Designing a minibinder against a Clostridium botulinum NADAR domain-containing protein

The target is a NADAR domain-containing protein from Clostridium botulinum.

Target sequence: MNKNLEKKSKNILKLENLKGLKRIVYKGNYYKFNQNPALKKYLIEAKGLILVETSPYDKIWGIGLSEEDPRAWDSNQWLGTNWLGIVLTRLRDDLIKKEKI

Starting minibinder: MLTPYEKAEKRAIARAKRAGADRYRLVEWKDADGRTRYRMASKRRNPETGENFLLSRFGSDTEAVQ

Structure prediction before any mutation:
Amino acid sequence: MNKNLEKKSKNILKLENLKGLKRIVYKGNYYKFNQNPALKKYLIEAKGLILVETSPYDKIWGIGLSEEDPRAWDSNQWLGTNWLGIVLTRLRDDLIKKEKI
Amino acid sequence: MLTPYEKAEKRAIARAKRAGADRYRLVEWKDADGRTRYRMASKRRNPETGENFLLSRFGSDTEAVQ
Repeated sequence: MNKNLEKKSKNILKLENLKGLKRIVYKGNYYKFNQNPALKKYLIEAKGLILVETSPYDKIWGIGLSEEDPRAWDSNQWLGTNWLGIVLTRLRDDLIKKEKI
Repeated sequence: MLTPYEKAEKRAIARAKRAGADRYRLVEWKDADGRTRYRMASKRRNPETGENFLLSRFGSDTEAVQ
């Protein structure tokens, strides 16, 4: 049995599912932040910062660590992919571009 | 007696200290139900890479302290 080929196939399917969820999460957050001026300002004012979702329970959207875990400050030690941080970084940059801020 | 904002700020300061953050951010807003909500985020620079992180629970709302 080719375990390397099977593992690669499972990783591809998982990544494709995450891409679909990532689009949904981007769209939902687009409306949330645009419909809430204080949250929108907060996101835009985070320009230049690496956004990190510190959820100890979510290793896909968060890093799998709480903010109190010293590993949260070192991306090489994260237990999750931080897709929410990545999506929100993209949203932040898109909002800045549209607002010319 | 502490106001809801002061309770949220005290909690944010304590969390930032436990996380080793350089500073915190407290954002106040009203949700669709009219409830006051606060979002706390911790800022810290990684001294080895120079990266500036903003740690938060972006995917969840923190209810206002009643």

Every structure and every verdict on binding here comes from computation, not from experiment.

1. Our first candidate is R15→E, and the calculation disfavors it relative to the starting design. The change reverses a charge in the binder's first helix. Neither version settles reliably on the target, so we have no contacts to explain the difference. The start remains the running best.

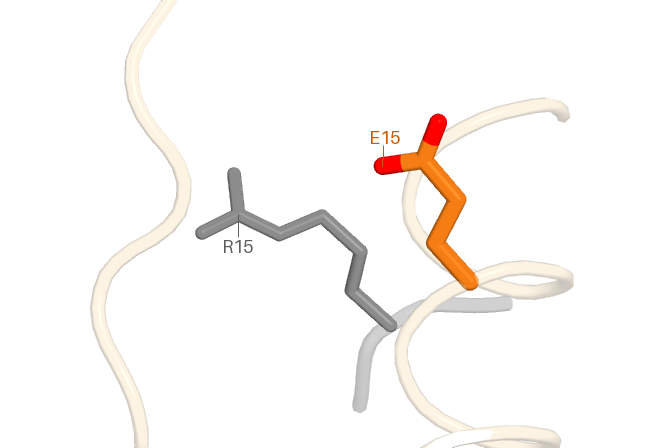
R15→E, with the old binder laid onto the new pose and no target residue near enough to draw; the close-ups show old side chains in gray, new ones in orange and target residues in blue. Each close-up shows one of several predicted models, with close polar atoms joined by dashes; the text follows the consensus of the predictions, so the two can differ.

2. Next comes E51→L, which is expected to reduce affinity. An acid in the binder's third strand becomes a hydrophobic side chain. The placement on the target is again uncertain both before and after, so the cause stays open, and we keep E51.

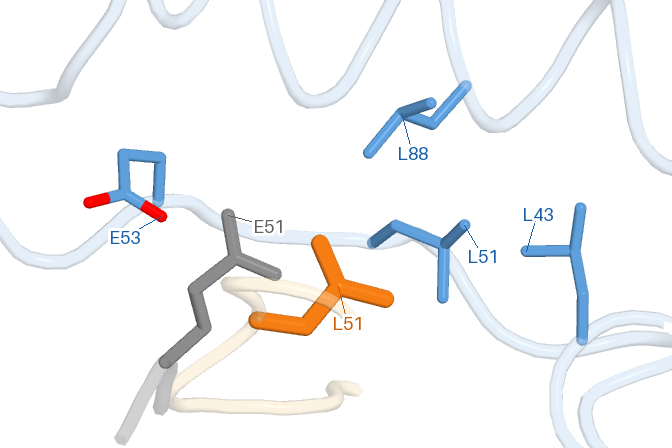
E51→L, with the old binder laid onto the new pose, beside target L43, L51, E53 and L88.

3. With F58→Y, the candidate is expected to be a weaker binder than the start. This adds a hydroxyl to an aromatic ring in a binder loop. We still have no trustworthy complex to interpret, and the starting design stays.

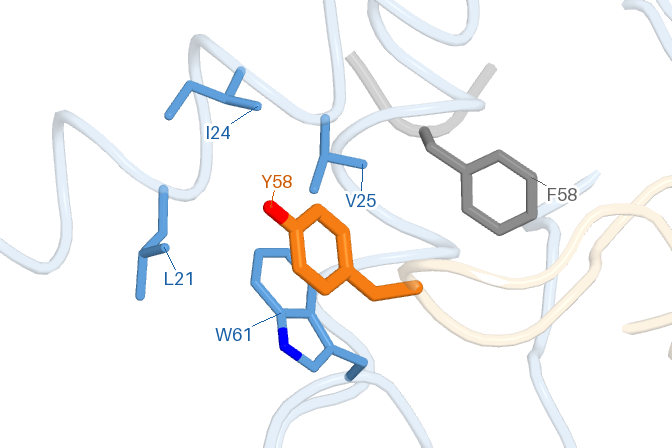
F58→Y, with the old binder laid onto the new pose, beside target L21, I24, V25 and W61.

4. Now take M40→F + F53→I + T62→S. The calculation strongly favors this candidate, and for the first time the binder has a well-defined place on the target. Its I53, in the third strand, rests against target W73. Its F40, in the second strand, only grazes target E67, and S62, in the second helix, makes no consistent contact. Isoleucine suits a β-strand and offers a compact nonpolar surface to the tryptophan, which may help, but we cannot divide the credit among changes made together. All three go forward in the new running best.

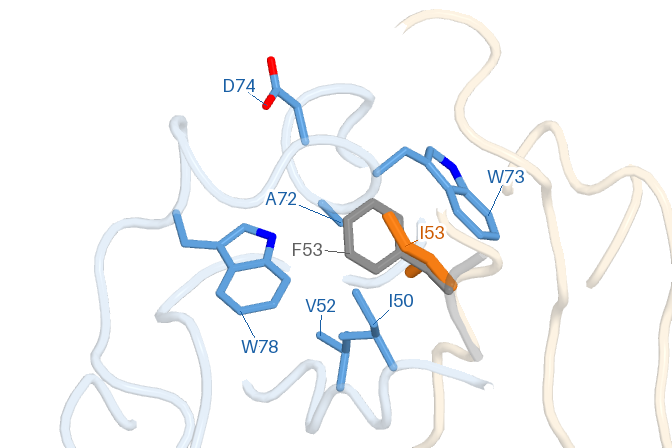
F53→I, with target I50, V52, A72, W73, D74 and W78.

5. S42→K is expected to reduce affinity sharply. The serine, in the binder's second strand, lies against target W73. Lysine keeps that contact and reaches target E67 to form a salt bridge. Elsewhere, binder A41 and N46 gain contacts, but R18 loses touch with target E68, and binder E51 comes near target D74, another negative charge. Perhaps the long side chain forces a shift that costs more than the salt bridge returns. The serine stays.

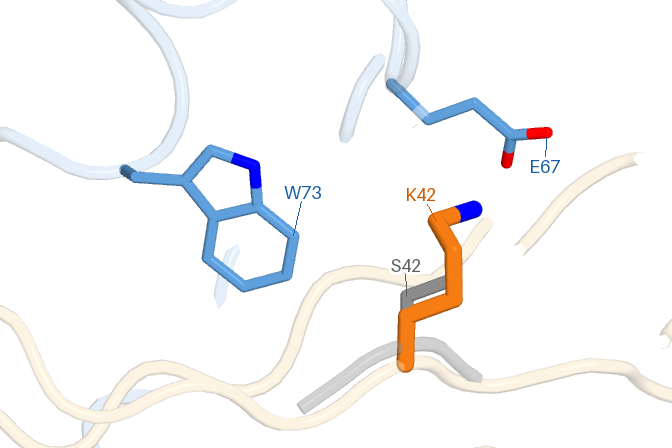
S42→K, with target E67 and W73.

6. For N52→Q, the predicted affinity is essentially unchanged. Either residue, in the binder's third strand, touches target L49 and makes a main-chain hydrogen bond with target I50. Binder I53 also picks up a contact with I50. A bond between backbones does not depend directly on side-chain length, which probably explains the tolerance. We leave the running best as it is.

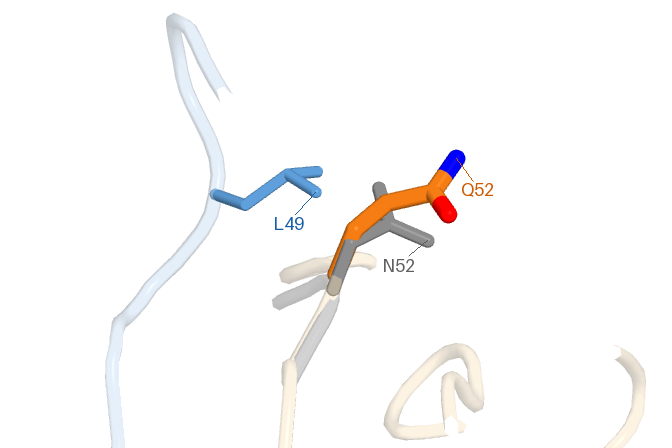
N52→Q, with target L49.

7. The pair E51→N + V65→A is heavily disfavored by the calculation. Binder position 51 touches target I50 with either side chain, and position 65, in a loop, has no lasting contact either way. Binder I53 even gains a contact with I50. The contacts therefore do not explain the drop, and either change could be responsible. Neither is kept.

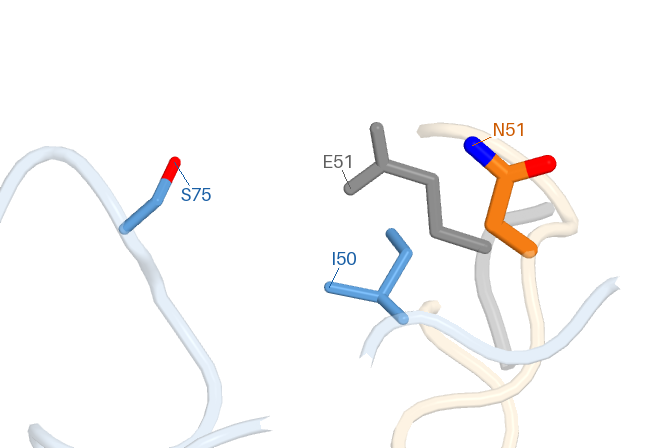
E51→N, with target I50 and S75.

8. L54→M is expected to enhance affinity. In the binder's third strand, the leucine meets target L49 and L51, while its backbone hydrogen-bonds to target I50 and V52. Methionine preserves all of this and also reaches Y42 and A46 on a target helix. Its longer, flexible side chain seems to fill the hydrophobic space between helix and strand more completely. Elsewhere, binder A41 meets target Y42, N46 hydrogen-bonds to the backbone of target W73, and E51 hydrogen-bonds to target S75. This candidate becomes the running best.

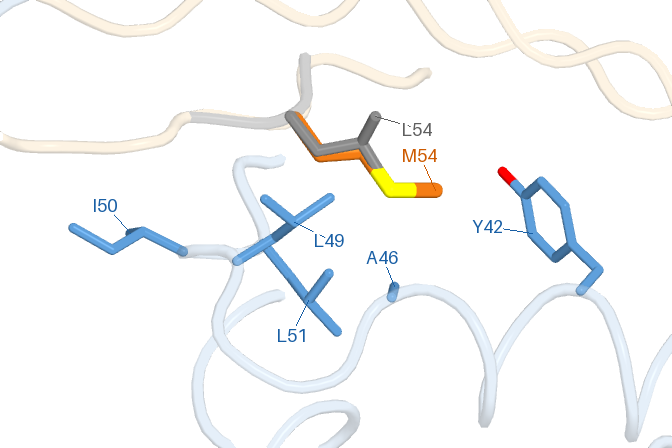
L54→M, with target Y42, A46, L49, I50 and L51.

9. With A21→G + R25→S, the calculation has no real preference. In a binder loop, removing the methyl group at 21 leaves only a faint contact with target W73. In the first strand, serine at 25 still touches target Y42 but gives up the arginine's salt bridge to target E45. Those interactions appear dispensable, at least when removed together. We retain A21 and R25.

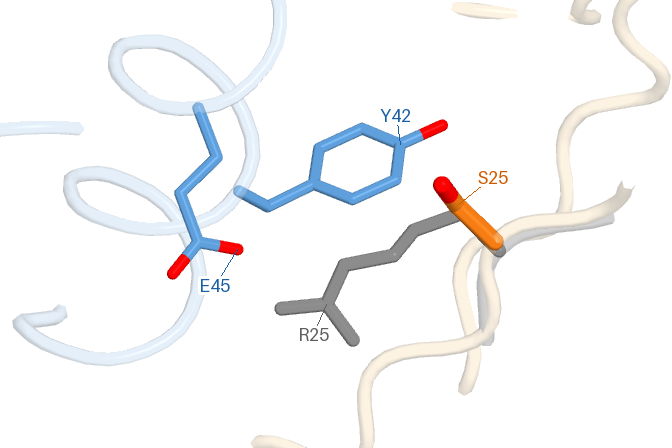
R25→S, with target Y42 and E45.

10. R57→Y is expected to bind about as well as the running best. The arginine, in the loop after the binder's third strand, lies against target T54 and hydrogen-bonds to its backbone. Tyrosine loses that bond, keeps the contact and adds one with target E67. The exchange may simply be an even one, and we do not adopt it.

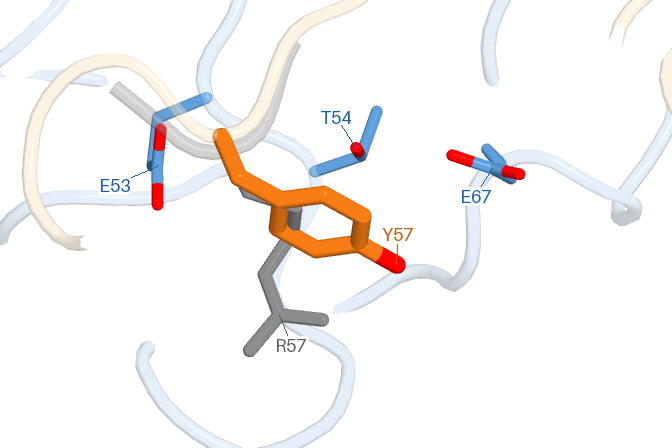
R57→Y, with target E53, T54 and E67.

11. Back in the binder's first helix, R15→K + R18→F gives what is expected to be a weaker binder. Lysine at 15 maintains the salt bridge with target E67. Phenylalanine at 18 still touches target E68 but cannot pair with its charge as arginine does. Binder R39 also loses contact with target L39. The missing salt bridge is a plausible cause, since this target loop is acidic, although neither change is tested alone. Both arginines stay.

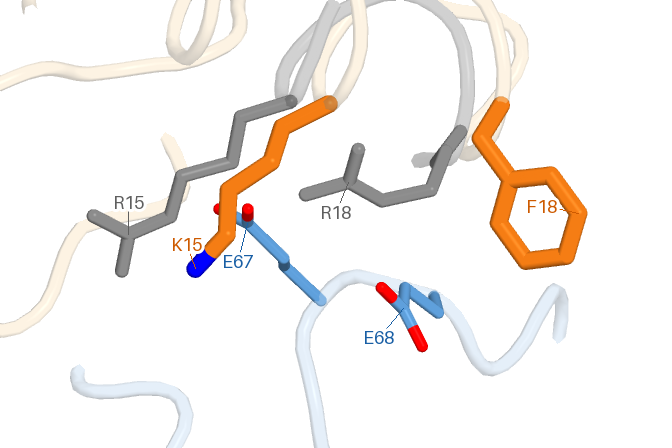
R15→K + R18→F, with target E67 and E68.

12. N46→D + E51→Q + N52→Q is expected to lower affinity by a wide margin. At 46, in the binder's second strand, aspartate lacks the amide that can donate a hydrogen bond to the backbone of target W73, and the contact disappears. Glutamine at 51 still meets target I50 but loses the bond to target S75, while position 52 keeps its contacts. Binder R57 gains target S55, and F58 loses target L84. Since N52→Q alone is neutral in candidate 6, suspicion falls on the other two changes. We discard all three.

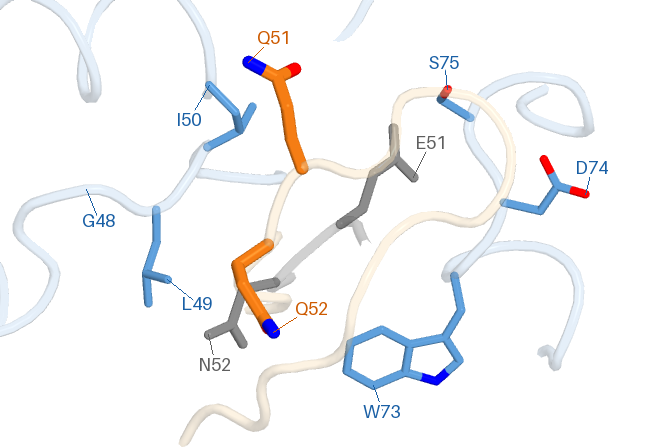
E51→Q and N52→Q, with target G48, L49, I50, W73, D74 and S75.

13. R39→M + K43→I, both in the binder's second strand, is expected to be a stronger binder. The arginine touches target L39 and Y42 but puts a positive charge near target K32. Methionine removes that charge, keeps both contacts and adds target F33. At 43, isoleucine lies against target L49, just as lysine does. Elsewhere, the backbones of binder A41 and F58 gain hydrogen bonds to target Y42 and K32, respectively; R57 meets target S55, and F58 leaves target L84. Nonpolar side chains probably suit these largely hydrophobic surroundings better, though we cannot separate the two effects. Both enter the running best.

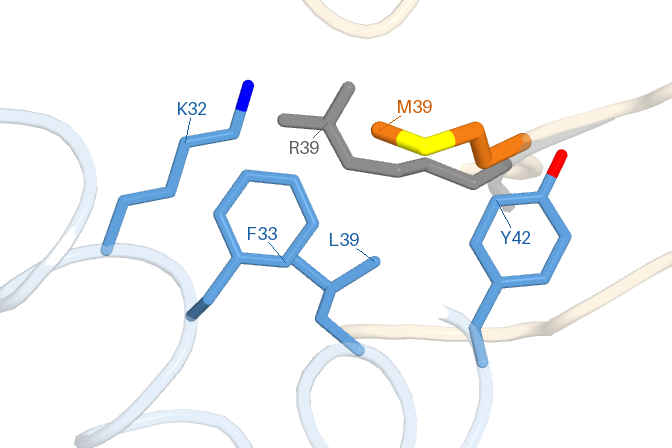
R39→M, with target K32, F33, L39 and Y42.

14. The calculation disfavors A19→P. The alanine, in the binder's first helix, touches target E67, and its backbone hydrogen-bonds to target W73. Proline loses both interactions and merely brushes W73. Binder R18 now meets E67, and R57 abandons target E53, T54 and S55 for a salt bridge with E67. Proline fits poorly in most helical positions, so local distortion could account for this rearrangement. We keep the alanine.

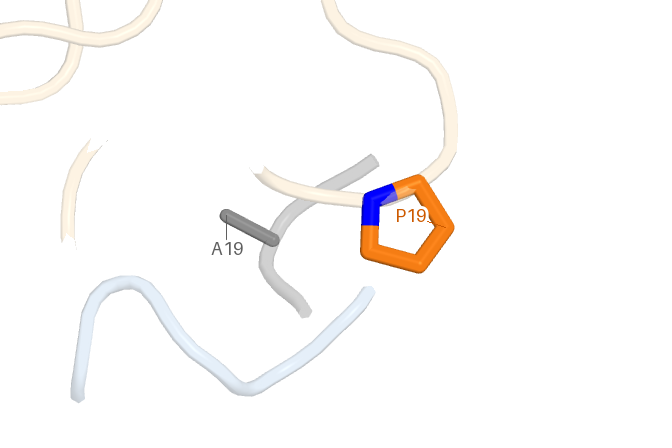
A19→P, with the old binder laid onto the new pose and no target residue near enough to draw.

15. S56→V leaves the expected affinity about where it is. Valine, at the end of the binder's third strand, cannot make the serine's hydrogen bond to target Y42, but the main-chain bonds to target V52 and T54 survive. The backbones of binder F40 and A41 also lose their bonds to Y42, and R57 loses its salt bridge with target E53, while F58 regains target L84. The strand pairing seems to matter more here than the hydroxyl. The running best is unchanged.

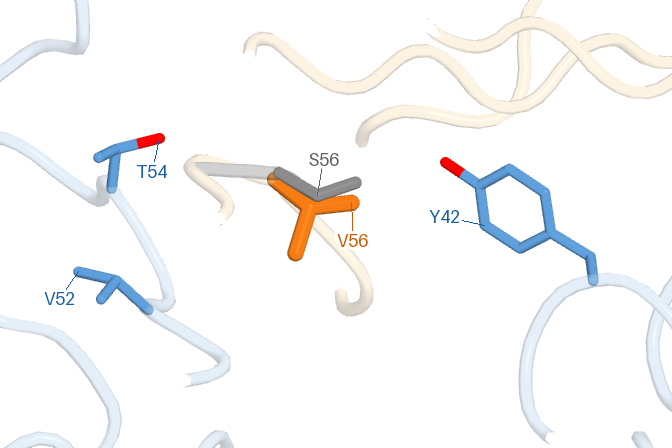
S56→V, with target Y42, V52 and T54.

16. R44→A + R57→K is neither favored nor disfavored. Alanine at 44, in the binder's second strand, still reaches target W73. Lysine at 57 gives up the arginine's salt bridge with target E53 and its hydrogen bond to target T54, leaving only glancing contacts. Binder E51 gains a bond to the backbone of target S75, and A41 loses its bond to target Y42. As in candidate 10, the specific interactions of R57 appear replaceable. Neither change is carried forward.

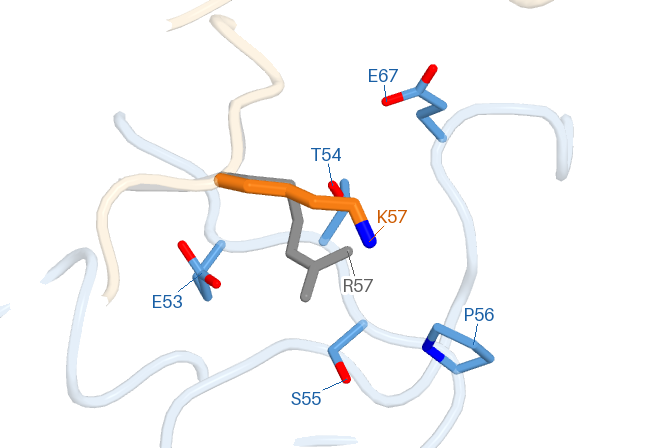
R57→K, with target E53, T54, S55, P56 and E67.

The best design overall is candidate 13, which carries R39→M + M40→F + K43→I + F53→I + L54→M + T62→S. It has a confidently modelled interface and is expected to be a much stronger binder than the start.

Final minibinder: MLTPYEKAEKRAIARAKRAGADRYRLVEWKDADGRTRYMFASIRRNPETGENIMLSRFGSDSEAVQ

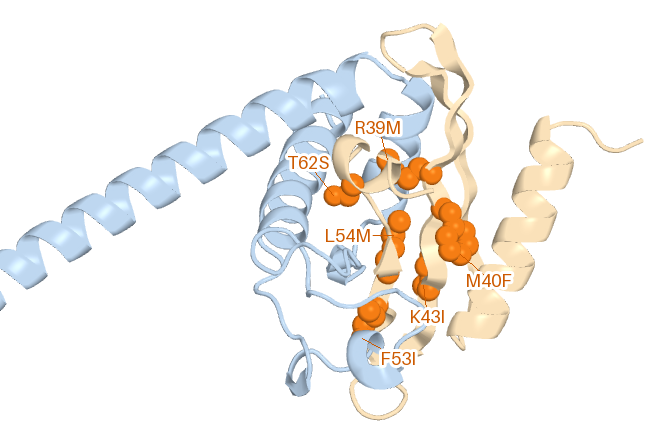
The whole final complex, with the target in pale blue, the binder in pale orange and the side chains that differ from the start as orange spheres.

So what does this target want? The predictions favor a binder strand, here residues 52 to 56, that pairs through its backbone with target I50, V52 and T54. Around it they favor nonpolar side chains. Methionine at binder 54 reaches target Y42, A46, L49 and L51, and is the one gain traced to a single change. M39 meets target F33, L39 and Y42, I43 covers target L49, and F58 lies against target Y42, L51, V52 and L88. Target W73 is surrounded by the binder's I53 and L55, together with its small A19 and S42. On the first helix, the favored designs keep arginines at 15 and 18, facing target E67 and E68.

The predictions leave room for variation at binder 21, 25, 44, 52, 56 and 57, though none of the changes tried there helps. They argue against lysine at 42 and proline at 19 and, less directly, against a positive charge near target K32 or an aspartate at binder 46. They also favor leaving binder E51 in place: every candidate that replaces it is disfavored, even though its contacts do not fully tell us why.